# A helical minibinder at the surface of acyl carrier protein

A methionine projects from a helix of bacterial acyl carrier protein, the small protein that carries growing chains during fatty acid synthesis. Beside it lies a nonpolar patch edged with polar and acidic residues, and this site was the target of a 74-residue minibinder.

Target sequence: MEEIYERLETIFRDVFDDDSLLVTSELTARDVEGWDSMMNVQLMLSVERAFNVHFSASQIASLGKVGDLAALIKRMT

Starting binder sequence: SVRDQVKAVREEVDREEALGADASDADFFIMVAEDGLAKLENDPDLSEAERERIRSTIYNILDKAKRDLEELHQ

Co-folded model of the target and the binder:
């Protein structure tokens, strides 16, 4: 799990162009400026590429916090 | 153009649904791409860097939608 969060932090920082962004299990779109639906899809596509996984639309739409994303990645890898 | 590409993918989604396929995943992604296109076309305050980023994001989303459409025929 720690390795997943470290990799997610690198991805988040790149996608949101914010090298100071901290990724925790409780992080949500409300905590990050610019994390709208289009950026959420871009983020999820970047995660797909990094972890070699594929998310459905329902999976992308249903994630509420980064902890949910990390758990999903763990299940799929 | 990005507009033409969004339109082409929307037409493909609509065609598959008219034929009875379940293209709901691709429809989700094309709706997100259409929202991005609307912002690109209607927001006069976007910088050129922001416009380029939005266009790139739209193309990535279109690629996802097209992959979902291809899987309907697997």
């Amino acid at each position: 799990m720690e390795e997943i969060y470290e990799r997610l932090e690198t991805i988040f920082r790149d996608v949101f162009d914010d090298d100071s962004l901290l990724v925790t299990s409780e992080l949500t779109a409300r905590d990050v400026e610019g994390w709208d639906s289009m950026m959420n899809v871009q983020l999820m596509l970047s995660v797909e590429r990094a972890f070699n996984v594929h998310f459905s639309a329902s999976q992308i739409a249903s994630l509420g916090k980064v902890g949910d994303l990390a758990a999903l990645i763990k299940r799929m890898t | 153009s990005v507009r033409d590409q969004v339109k082409a993918v929307r037409e493909e989604v609509d065609r598959e649904e008219a034929l009875g396929a379940d293209a709901s995943d691709a429809d989700f992604f094309i709706m997100v791409a259409e929202d991005g296109l609307a912002k690109l076309e209607n927001d006069p305050d976007l910088s050129e860097a922001e416009r380029e980023r939005i266009r790139s994001t739209i193309y990535n989303i279109l690629d996802k939608a097209k992959r979902d459409l291809e899987e309907l025929h697997q």

All structures and effects on binding were computed, and none was tested by experiment.

Initially, binder helix 2 laid D25, F28, F29 and V32 across target M38, V41, A57 and I60. From binder helix 3, I54 and T57 met target M38, N60 hydrogen-bonded to target Q42, I61 touched target V41, and K64 and R67 paired with target E48. Each candidate was made from, and compared with, the working design, meaning the best one so far.

## Helix 3 and the surface around target M38

With R53K+T57V, the starting design was predicted to be outperformed. Binder R53 had lacked a steady partner, whereas K53 formed a salt bridge with target D17 and a hydrogen bond to the backbone of target V15. Binder V57 kept threonine's contacts with target M38 and Q42, replacing a hydroxyl with a methyl that plausibly suited the methionine. Either mutation could have helped, and both entered the working design.

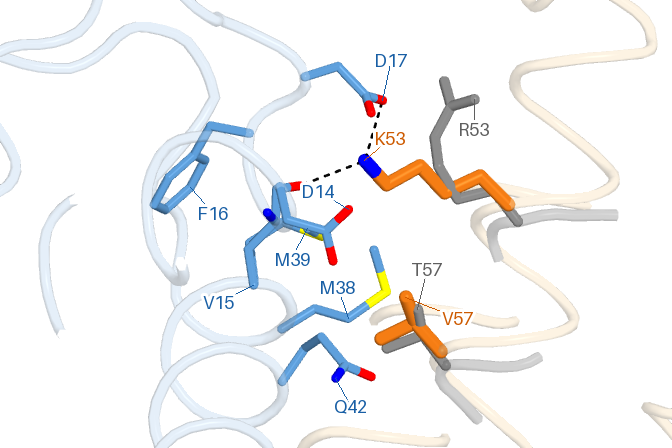
R53K and T57V near target V15, D17, M38 and Q42, with old side chains gray, new ones orange and target residues blue. Here and below, any dashes link polar atoms that lie close in one sampled model; the text counts only contacts that most of the models share.

Carrying D25Y+V57Q, the binder was predicted to be much weaker than the working design. Binder Y25 added target S56 to its existing contact with A57. However, binder Q57 kept only target M38, losing Q42, and binder I54 separated from that methionine. A polar amide may have fitted poorly there, and the pair was dropped.

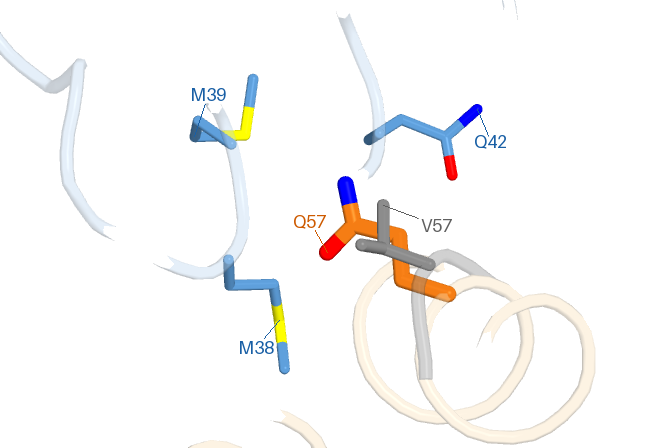
V57Q beside target M38, M39 and Q42.

Candidate F29T+K64V gave a computed loss in affinity. Binder F29 had covered target V41, A57 and I60, while the small threonine found no lasting contact. Binder V64 touched target V41 and L45 but could not reproduce lysine's salt bridge to target E48 or its hydrogen bonds to H54 and the F55 backbone. Lost nonpolar cover and lost polar bonds were both possible causes.

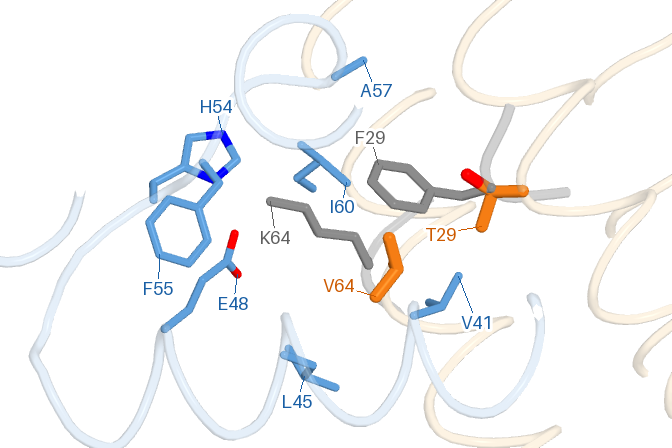
F29T and K64V with target V41, L45, E48 and I60.

For G36L+V57M, modelled binding worsened greatly. Binder L36 reached target M38, which glycine had only grazed, but binder M57 retained just target Q42, and binder V32 also lost target M38. The longer side chains seemed to displace existing packing around the methionine, despite being hydrophobic themselves.

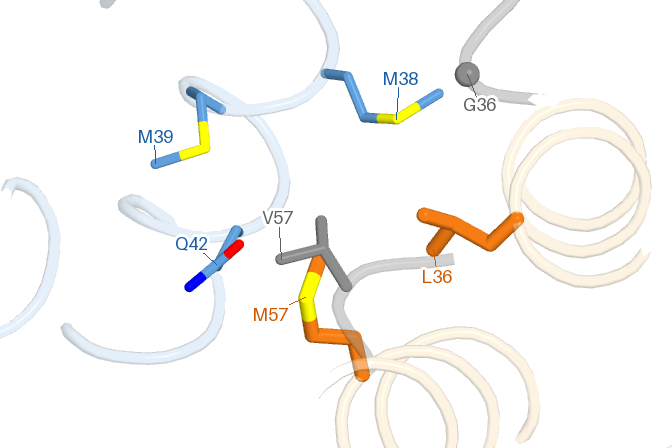
G36L and V57M around target M38, M39 and Q42.

## The nonpolar patch and target Q42

Against F28L+I61V, the working design was expected to remain by far the better binder. Binder F28 had spanned target V41, A57, I60 and A61, of which leucine reached only A57. Shortening binder I61 to valine preserved its contact with target V41 but removed that with M38. Both replacements were nonpolar, suggesting that reach and shape mattered too.

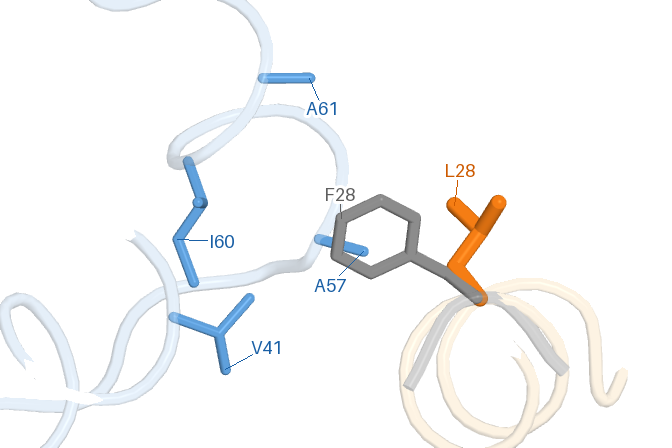
F28L facing target V41, A57, I60 and A61.

With F29W+K64R, the binder was modelled as far weaker. Binder W29 held target V41 and I60 but lost A57, while binder R64 kept all of lysine's interactions and also leaned on target H54. Elsewhere, binder F28 lost target I60 and A61, and binder D25 lost target A57. The added bulk may have unseated these neighbours.

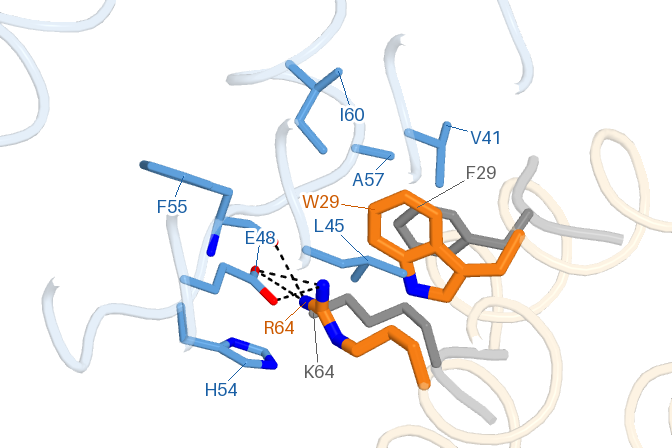
F29W and K64R among target V41, E48, H54 and I60.

Candidate I54Y+V57H showed a drop in predicted affinity. Binder Y54 still rested on target M38, while binder H57 exchanged that methionine for target M39 and hydrogen-bonded to Q42. Binder K39 gained a salt bridge with target D36, but binder F28 again lost target I60 and A61. The new polar bonds apparently did not repay the lost packing.

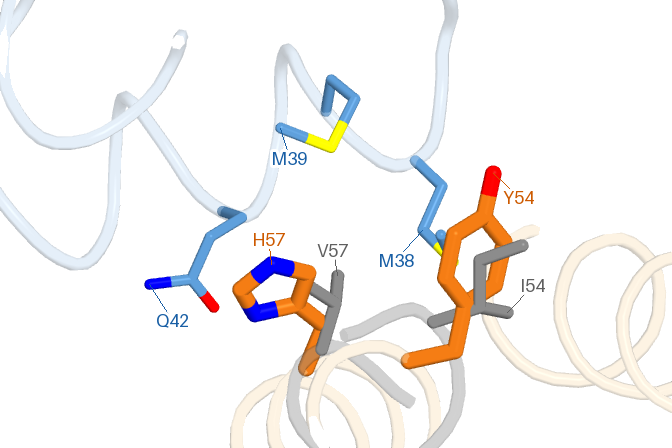
I54Y and V57H next to target M38, M39 and Q42.

The computed consequence of N60L+I61S was much poorer binding. Binder L60 traded a hydrogen bond to target Q42 for contact with L45 and R49. Binder S61 merely brushed target V41 and L45, where isoleucine had sat against M38 and V41, and helix 2 lost contacts too. A small polar residue probably left the nonpolar centre underfilled, though its effect was not isolated.

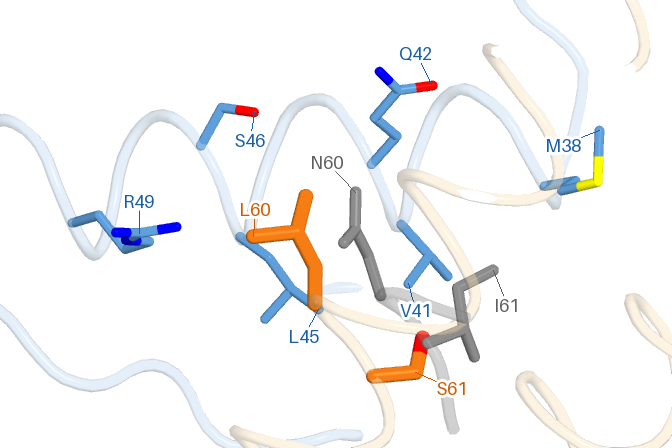
N60L and I61S with target V41, Q42, L45 and R49.

## The loops at target D17 and H54

Set against D25V+K53R, the working design was predicted to stay the better binder. Binder V25 lost aspartate's contact with target A57. Binder R53 only skimmed target F16 and D17, without lysine's salt bridge or backbone hydrogen bond. Binder K64 also lost its bonds to target E48 and F55, and a new bridge from binder K39 to target D36 evidently did not compensate.

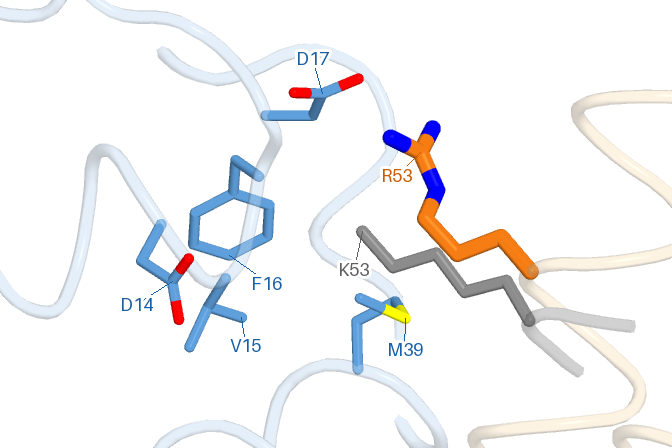
K53R near target V15, F16 and D17.

Bearing K53R+D68Y, the binder was likewise expected to be weaker. Binder position 68 stayed at the fringe of the target H54 loop as either residue, and binder R53 again failed to bond to target V15 or D17. Neither candidate tested K53R alone, but together they suggested that this loop suited lysine's geometry as well as its charge.

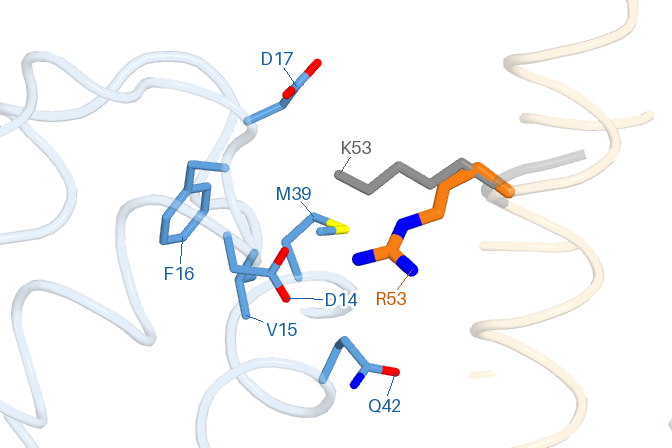
K53R with target V15, D17, M39 and Q42.

Candidate D25Y+I54N brought a predicted gain in affinity and became the working design. Where aspartate had touched only target A57, binder Y25 lay along H54, S56 and A57 and hydrogen-bonded to the target F55 backbone. Binder N54 stayed on target M38, now joined by binder I58, and binder F29 shifted from target A57 to L45. Binder K64 gave up its bonds to target E48 and F55.

Tyrosine's ring and hydroxyl plausibly suited a loop offering both surface and free backbone, although the credit could not be divided. In hindsight, V57Q became the likelier liability in D25Y+V57Q.

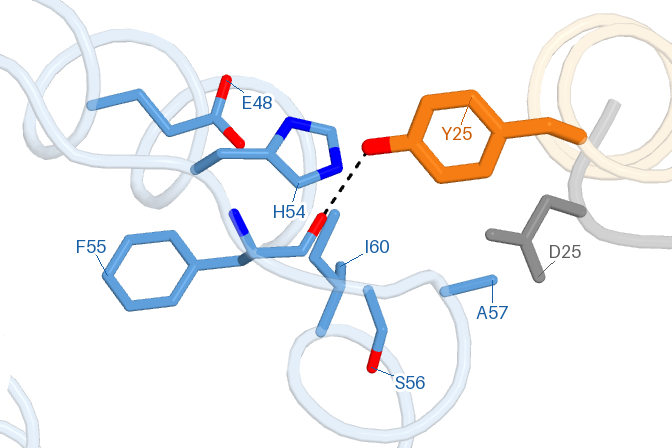
D25Y alongside target H54, F55, S56 and A57.

## Target A57, I60 and the surrounding rim

For F28M+K64I, computed binding fell sharply, and the binder shifted on the target. Binder M28 touched only target A61 in place of V41, A57 and I60, while binder position 64 moved from target L45 to A57 and I60. Binder Y25 lost its hold on the target H54 loop. Removing the ring may have let the interface slide, with isoleucine taking over the vacated surface.

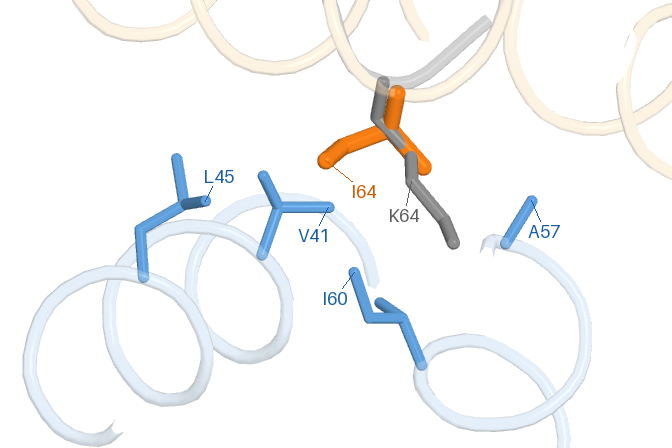
K64I with target V41, L45, A57 and I60, the old binder laid onto the new pose.

Had F28Q+N54D been adopted, the binder would have fallen far below the working design in predicted strength. Binder Q28 kept target A57 but lost V41 and I60, as might be expected of an amide replacing a broad nonpolar ring. Binder D54 still met target M38, though it brought negative charge toward an acidic protein. Binder Y25 also lost its backbone hydrogen bond.

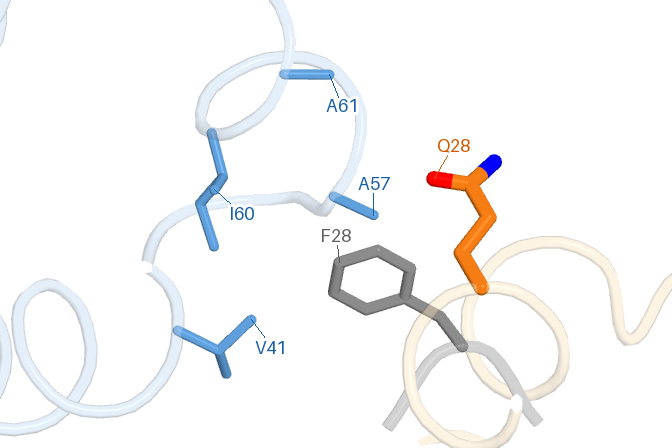
F28Q opposite target V41, A57, I60 and A61.

Carrying D35T+K53E, the binder was predicted to be far weaker, and it could not be placed reliably on the target. Binder D35 had made only glancing contact with target S37, whereas binder K53 had bonded to target V15 and D17. Repulsion between glutamate and that acidic loop was a reasonable inference, but no dependable structure supported it.

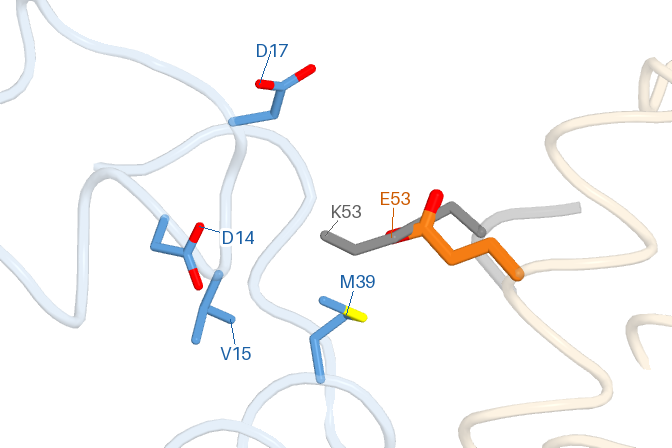
K53E near target D14, V15 and D17.

Candidate M31R+N54H produced essentially no change in computed affinity and was not retained. Neither methionine nor arginine at binder position 31 engaged the target steadily, and the binder's new H54 touched target M38 as asparagine had. A salt bridge from binder K39 to target D36 appeared without evident benefit.

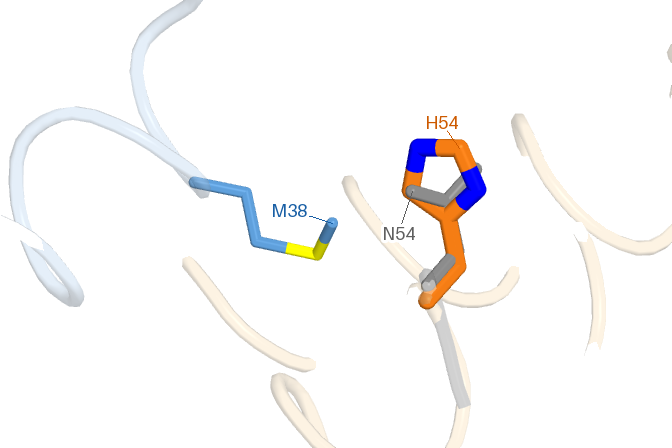
N54H beside target M38.

In the case of F28Y+N54I, modelled binding deteriorated markedly. Binder Y28 reached only target A61, abandoning V41, A57 and I60, and binder Y25 and F29 lost contacts as well. Binder I54 remained on target M38, as in earlier working designs. Suspicion therefore fell mainly on tyrosine's added hydroxyl, which may have been hard to accommodate on the nonpolar patch.

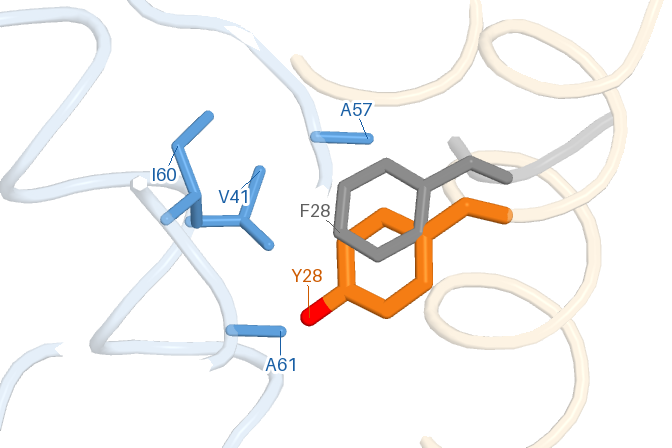
F28Y with target V41, A57, I60 and A61.

Compared with V57I+K64W, the working design was expected to be much the better binder. Binder V57 had nestled among target M38, M39 and Q42, and binder K64 had lain against target L45. The candidate yielded no trustworthy bound arrangement, so contacts could not explain the result, and crowding by the larger side chains remained a conjecture.

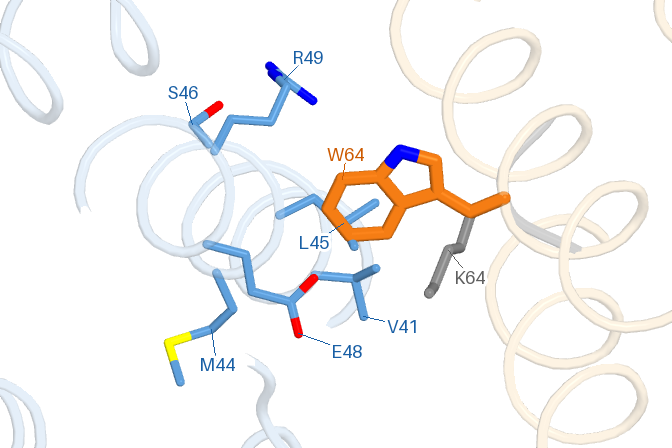
K64W near target V41, L45, E48 and R49, the variant laid onto the earlier design's pose.

## The interface as a whole

The best design overall carried D25Y+R53K+I54N+T57V. It was predicted to bind better than the starting design, with a confidently modelled interface.

Final binder sequence: SVRDQVKAVREEVDREEALGADASYADFFIMVAEDGLAKLENDPDLSEAEREKNRSVIYNILDKAKRDLEELHQ

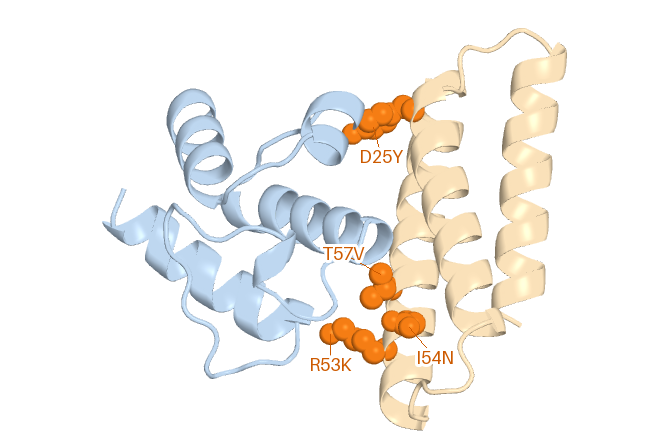
The final complex, with the target pale blue, the binder pale orange and side chains that differ from the start as orange spheres.

The predictions favored a nonpolar core of binder F28, F29, V32 and I61 over target M38, V41, L45, A57 and I60, with a compact V57 and neighbouring I58 against target M38. At the edges, they favored binder lysine at 53 for the target D17 loop and tyrosine at 25 for the target H54 loop, while retaining binder N60 at target Q42 and binder K64 at target L45. Binder position 54 kept its contact with target M38 through varied side chains, and a salt bridge from binder K64 to target E48 appeared dispensable.

Because mutations came in pairs, the preferences of single positions remained inferences. The clearest was to keep phenylalanine at binder position 28, since every candidate replacing it was predicted to bind far more weakly. The predictions also discouraged, in the binder, arginine or glutamate at 53, residues larger than valine at 57, smaller ones at 61, and the tested replacements of F29 and K64. New contacts seldom helped when they came at the expense of the central nonpolar packing.